# Designing a nanobody against Tctex-type dynein light chain

The target is the Tctex-type dynein light chain of Dictyostelium discoideum.

Target sequence: MSTEIDQPFVVEEILTIIKEAVEISLQNTVYQHKQVPQWTQSIIDHSLKKISELNNKSYKYIVNCLIFQKTGAGFHTASSCLWDSANDGSCSYRWENKSMHCIISVFGCKI

Starting nanobody, numbered sequentially along the chain: EVQLLESGGGEVQPGGSLRLSCAASGFTVSDGYMSWYRQAPGKQREWVSTIYSSGGTLYAESVKGRFTISRDNAKNTLYLQMSSLRAEDTAVYYCAKSNYEMWYNGNKLADADYWGQGTLVTVKP

Structure prediction before any mutation:
């Protein structure tokens, strides 16, 4: 009953997925510049794999992941979408520990 | 043990002002994300404002320009200064601590690691 081809954007499942992806890669870590590309790729790959398992063929997804060191420097990011607000959606998970920030965003567009 | 204790709620006339406090223990208020949420009768808990570890602030559109979040690191206390209060601001207000946040379509979801017990704000009609 929960697996239909034309389901709406499944925000709760996607949030669970990206939260898990970040925690698996970054929990108990300290910022290491050489590791950031690997962590970023692992988070994105985990997220896309799990999102594909939702079996929602009506959607295309974009996953964006940012990891940056806590240095006291300011950082701001924003997004805005020109799309169908009834069917399209986005969610994000912002996480931090003592040494770094991580922001992962998922955009889903119904096709 | 993380503990959050809200105070400062009460009854106020429309257009009035109120300052909420949240005394924190078991952590430093500048560590992680400190937030205010509110829950009106029969409604879901909604995000009001966040102050980040950097000191940066963010507000829900419904309170922008009327509410100010701040903290006092020496007292380990989070504040919410509310002004120009309206009937729709009537709710139980909760202080929350988290090291993460979740967003859906530009709205921050009501999810956090630790919650206070809440303080009631009533704006009389």

All structures and binding outcomes here are computed predictions, with no experimental measurement behind them.

## CDR3 along the target's strand

Does the variant with N to I at binder position 99 weaken or strengthen the predicted association with the target?

It weakens it greatly. In the starting design, which is the initial baseline, N99 of CDR3 pairs its backbone with that of target E96 and also hydrogen-bonds to the E96 backbone through its side chain. With isoleucine, the binder cannot be placed reliably. Isoleucine has no polar group to replace the amide, which may explain the loss. N99 stays.

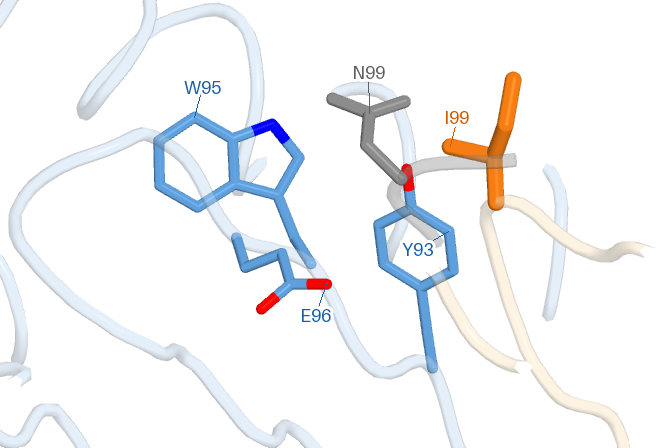
N to I at binder position 99, with the old side chain in gray, the new one in orange and target Y93, W95 and E96 in blue. These views use one predicted model apiece and draw its polar contacts as dashes; a bond that most other predictions lack is treated as absent in the text.

Is E to Y at binder position 101 predicted to be affinity-enhancing, affinity-reducing or affinity-neutral?

Affinity-reducing, by a wide margin. Binder E101 pairs backbones with target R94, rests against it and forms a salt bridge with it. The tyrosine variant has no dependable binding position, so its contacts are unknown. A bulky, neutral ring may suit the space beside the arginine less well than a flexible acid. The edit is dropped.

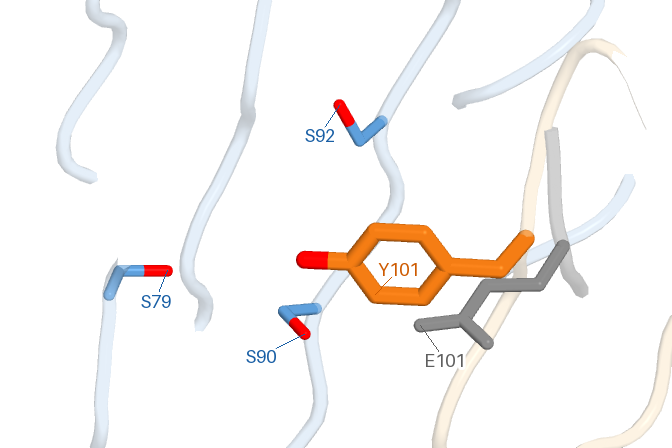
E to Y at binder position 101, with the old binder laid onto the new pose and target S79, S90 and S92 drawn.

Does the variant with E to T at binder position 101 and W to V at position 103 show enhanced predicted affinity over the baseline?

No, it is much diminished. Baseline E101 and W103 pair their backbones with target R94 and S92, respectively, whereas the variant yields no trustworthy complex. Threonine and valine generally suit strands, so a preference for strand geometry is apparently not enough here. Neither edit can be blamed alone, and neither is kept.

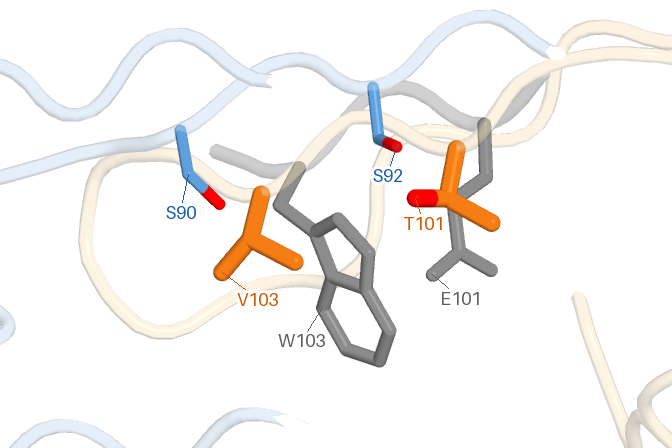
E to T at binder position 101 and W to V at position 103, with the old binder overlaid on the new pose and target S90 and S92 drawn.

## The target's helix and the CDR1 contact

If we change M to L at binder position 102, do we lose predicted affinity?

No, it stays about the same. M102 in CDR3 lies against L15 and K19 of the target's helix and Y93 of its strand. Leucine keeps L15 and Y93, while binder Y100 takes up contact with K19, including a hydrogen bond. Another aliphatic side chain thus seems able to serve this hydrophobic patch. The salt bridge from binder E101 to target R94 disappears with no net cost, suggesting that it is not essential. The baseline retains M102.

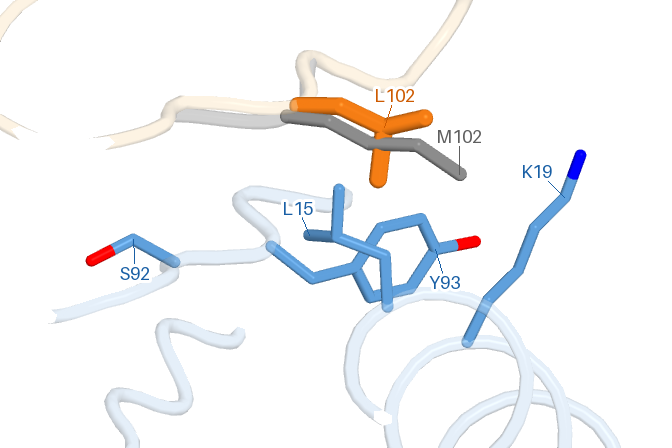
M to L at binder position 102, beside target L15, K19, S92 and Y93.

Does combining Y to I at binder position 33 with M to A at position 102 weaken or strengthen the modelled association?

It weakens it. Y33 in CDR1 hydrogen-bonds to target R94 and lies against R94 and E96, but isoleucine only grazes E96. Alanine at 102 still reaches target L15 but loses K19 and Y93. New contacts from binder Y100, L109 and D111 to the helix come with losses elsewhere along the strand. Thinner packing is a plausible cause, though this variant cannot separate the edits. Both are discarded.

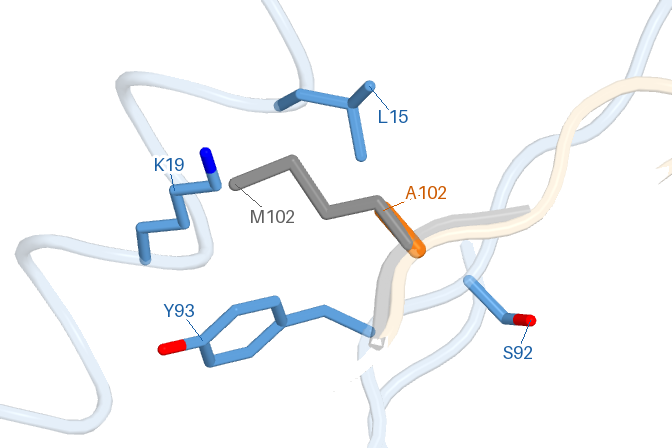
M to A at binder position 102, with target L15, K19, S92 and Y93.

How should M to P at binder position 102 be classed: as enhancing, reducing or neutral for predicted affinity?

Strongly reducing. Methionine sits against target L15, K19 and Y93, while the proline variant has no credible placement. Position 102 lies between residues that pair with the target's strand, and proline's ring restricts the backbone, so it probably distorts that pairing. The baseline is unchanged.

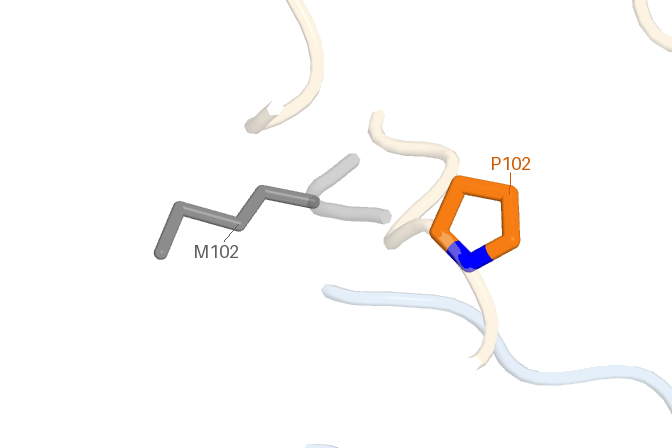
M to P at binder position 102, with the old binder laid onto the new pose and no target residue near enough to draw.

Does the variant with Y to Q at binder position 33 show enhanced computed affinity over the baseline?

No, it is comparable. Glutamine gives up tyrosine's hydrogen bond and packing with target R94 and only brushes E96. Binder G32 also loses its hydrogen bond to target E96, and binder Y100 its contact with target W95. That these losses cost so little suggests CDR1 plays a secondary part. Y33 remains in the baseline.

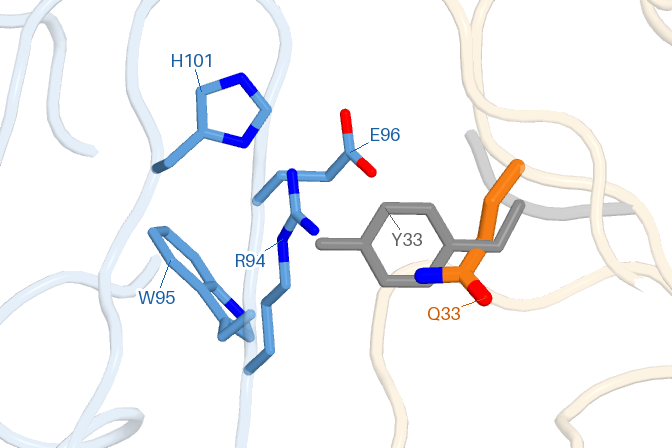
Y to Q at binder position 33, near target R94, W95, E96 and H101.

## Around target S90 to W95

If we change W to Y at binder position 103, do we lose predicted affinity?

No, we gain a little. Tyrosine preserves the backbone pairing with target S92 and also settles against that residue, which tryptophan does not. The smaller ring may fit this part of the strand better. Other contacts shift as well: binder S53 gains a hydrogen bond to target K70 and binder Y100 meets target K19, while binder E101 stops resting on target R94. The Y103 variant becomes the baseline.

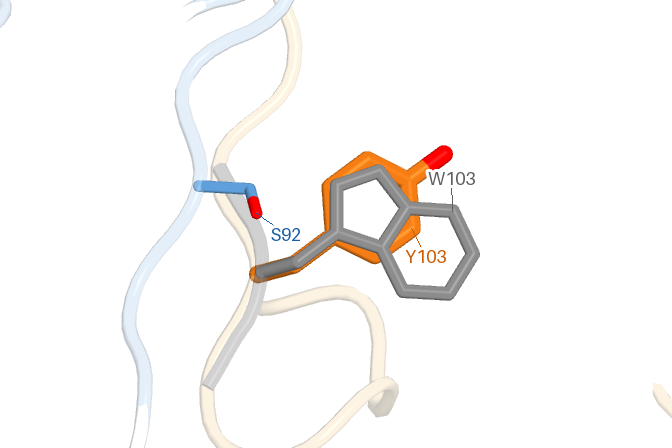
W to Y at binder position 103, next to target S92.

Does the variant with S to Q at binder position 53 and Y to S at position 103 weaken or strengthen the predicted association?

It weakens it sharply. In the baseline, S53 of CDR2 hydrogen-bonds to target K70 and E96, and binder Y103 pairs with and covers target S92. The variant's docking is too uncertain to interpret. Both variants that remove the ring at 103 fare badly, hinting that an aromatic residue helps, but each carries another edit. S53 and Y103 stay.

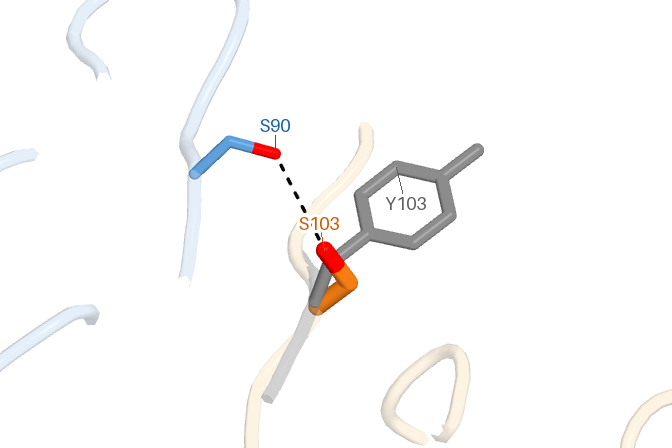
Y to S at binder position 103, with the old binder superimposed on the new pose and target S90 drawn.

Is N to F at binder position 105 expected to enhance affinity, reduce it or leave it alone?

To reduce it. N105 closes the paired stretch of CDR3, hydrogen-bonding to the backbone of target S90 through both its main chain and its side chain. No reliable arrangement emerges with phenylalanine. Its large, nonpolar ring cannot reproduce the amide's bond, which may loosen this end of the pairing. The edit is not carried forward.

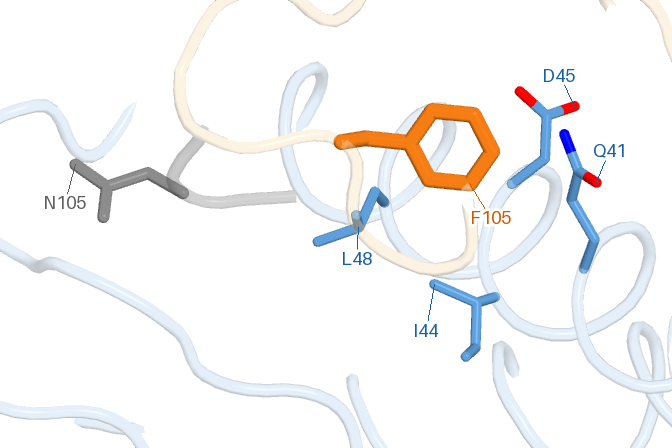
N to F at binder position 105, with the old binder laid onto the new pose and target Q41, I44, D45 and L48 drawn.

Does the variant with Y to M at binder position 100 show enhanced predicted affinity over the baseline?

No, it is greatly diminished. Binder Y100 nestles against target K19, Y93 and W95, and with methionine the binder's position becomes uncertain. A broad, rigid ring probably complements these aromatic neighbours in a way that a flexible hydrophobic chain cannot. Y100 is retained.

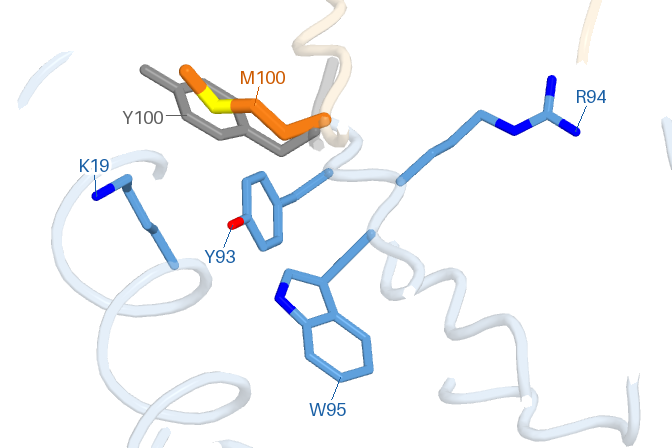
Y to M at binder position 100, among target K19, Y93, R94 and W95.

## The hydrophobic patch and the interface margins

If we change L to E at binder position 58 and M to V at position 102, do we lose predicted affinity?

No, we gain a great deal. Position 58 in CDR2 has no persistent contact with the target as either residue. Valine at 102 keeps target L15 and Y93 but releases K19, which now forms a salt bridge with binder D111. Meanwhile, binder S53 loses its hydrogen bonds to target K70 and E96.

Valine is β-branched and favors an extended backbone, so it may steady the strand pairing while still covering the patch. That would fit leucine making the same contacts without a gain, alanine covering less and proline faring badly. However, valine is never tested alone, and E58 could contribute indirectly. Both edits enter the baseline.

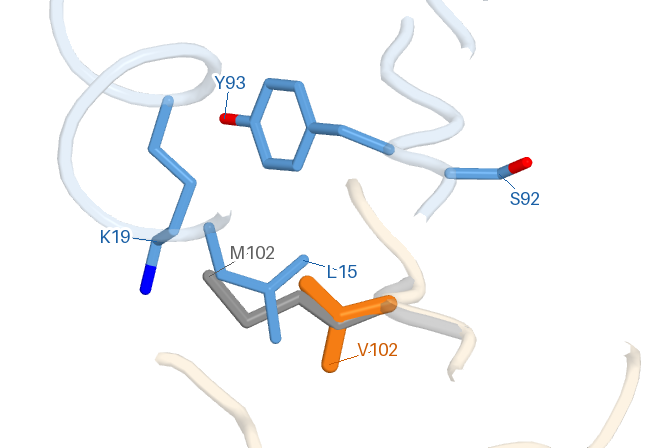
M to V at binder position 102, beside target L15, K19, S92 and Y93.

Does Y to I at binder position 33, made alone on this baseline, weaken or strengthen the modelled association?

It strengthens it slightly. Here Y33 hydrogen-bonds to target R94 and E96 and leans on E96. Isoleucine keeps only the packing against E96, and binder Y100 loses contact with target K19, so the contacts do not explain the gain. The earlier setback involving I33 may reflect the accompanying alanine or the different background. I33 joins the baseline.

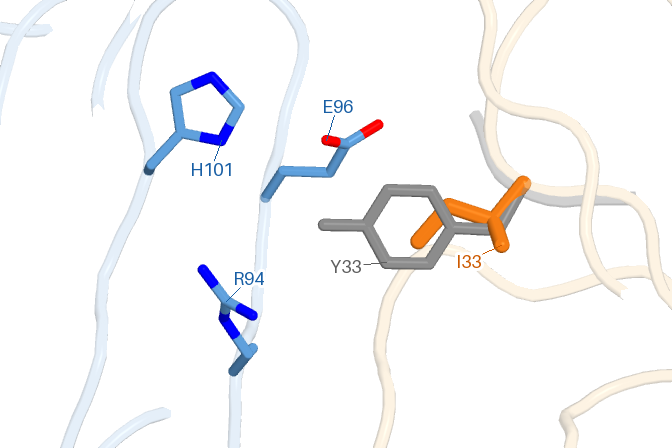
Y to I at binder position 33, near target R94, E96 and H101.

Taken together, are N to R at binder position 105 and D to E at position 111 enhancing, reducing or neutral for predicted affinity?

Markedly reducing. Arginine maintains the backbone pairing with target S90, but its side chain bonds to the backbone of target D88 instead of S90. Glutamate at 111 in CDR3 loses the salt bridge to target K19 despite having the same charge as aspartate. Binder N99 also loses its side-chain bond to target E96, and binder Y103 its packing against target S92. New contacts from binder D31 and S53 do not compensate. Side-chain length may matter at either edited site, but the effects cannot be separated. Neither edit is kept.

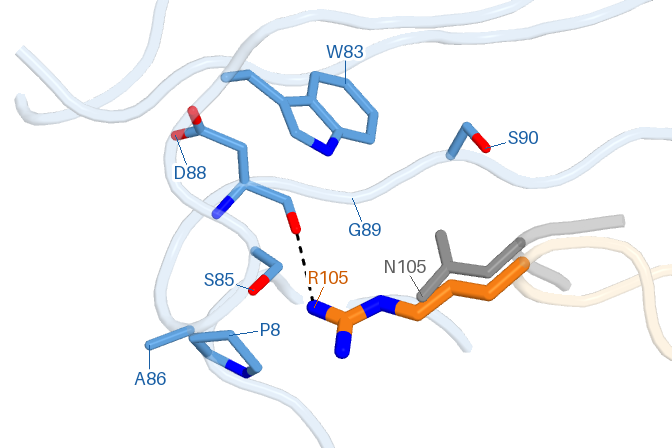
N to R at binder position 105, with nearby target residues including W83, D88, G89 and S90.

Does the variant with S to D at binder position 54 show enhanced computed affinity over the baseline?

No, it is much the same. Neither serine nor aspartate at this CDR2 position makes lasting contact with the target, so the added charge probably has little to act on. Binder Q44, Y104 and A110 pick up contacts near the target's N terminus without a clear benefit. S54 stays.

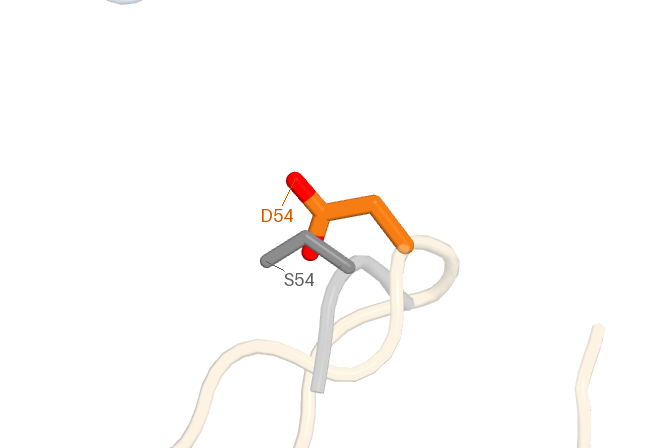
S to D at binder position 54, with no target residue close enough to draw.

## What the target wants from a binder

The best design overall carries Y to I at position 33, L to E at position 58, M to V at position 102 and W to Y at position 103. Its predicted binding is far better than that of the starting nanobody, although confidence in the modelled interface is moderate.

Final sequence: EVQLLESGGGEVQPGGSLRLSCAASGFTVSDGIMSWYRQAPGKQREWVSTIYSSGGTEYAESVKGRFTISRDNAKNTLYLQMSSLRAEDTAVYYCAKSNYEVYYNGNKLADADYWGQGTLVTVKP

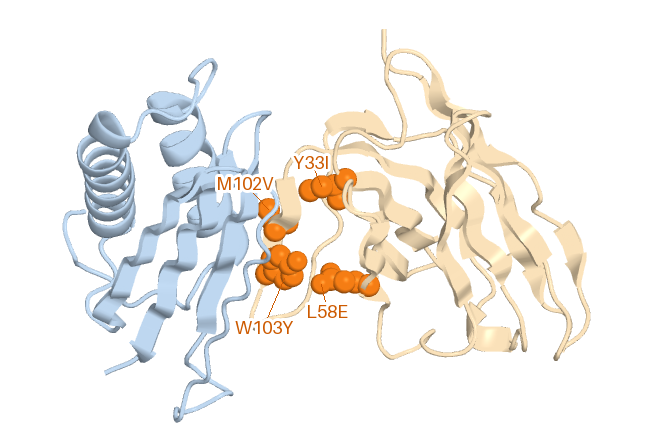
The whole final complex, with the target in pale blue, the binder in pale orange and side chains that differ from the start as orange spheres.

The predictions favor an extended CDR3 whose positions 99, 101, 103 and 105 pair backbones with target E96, R94, S92 and S90. Asparagine suits both ends, where its amide also reaches the target's backbone. Glutamate is the best residue tried at 101, even though its salt bridge is absent from the final model, and tyrosine has a slight edge over tryptophan at 103.

The intervening binder side chains supply the packing: an aromatic ring at 100 against target Y93 and W95, and a compact hydrophobic residue such as valine at 102 against target L15 and Y93. Binder Y104 covers target F9 and V11, though no alternative is tested. An aspartate at binder position 111 pairs with target K19. Outside CDR3, position 33 is tolerant, with isoleucine slightly preferred in the final background.

The predictions argue against proline at 102, nonpolar replacements for the asparagines at 99 and 105, methionine at 100 and tyrosine at 101. Removing the ring at 103 and lengthening the side chains at 105 and 111 also look unfavorable, though that evidence comes only from combined edits.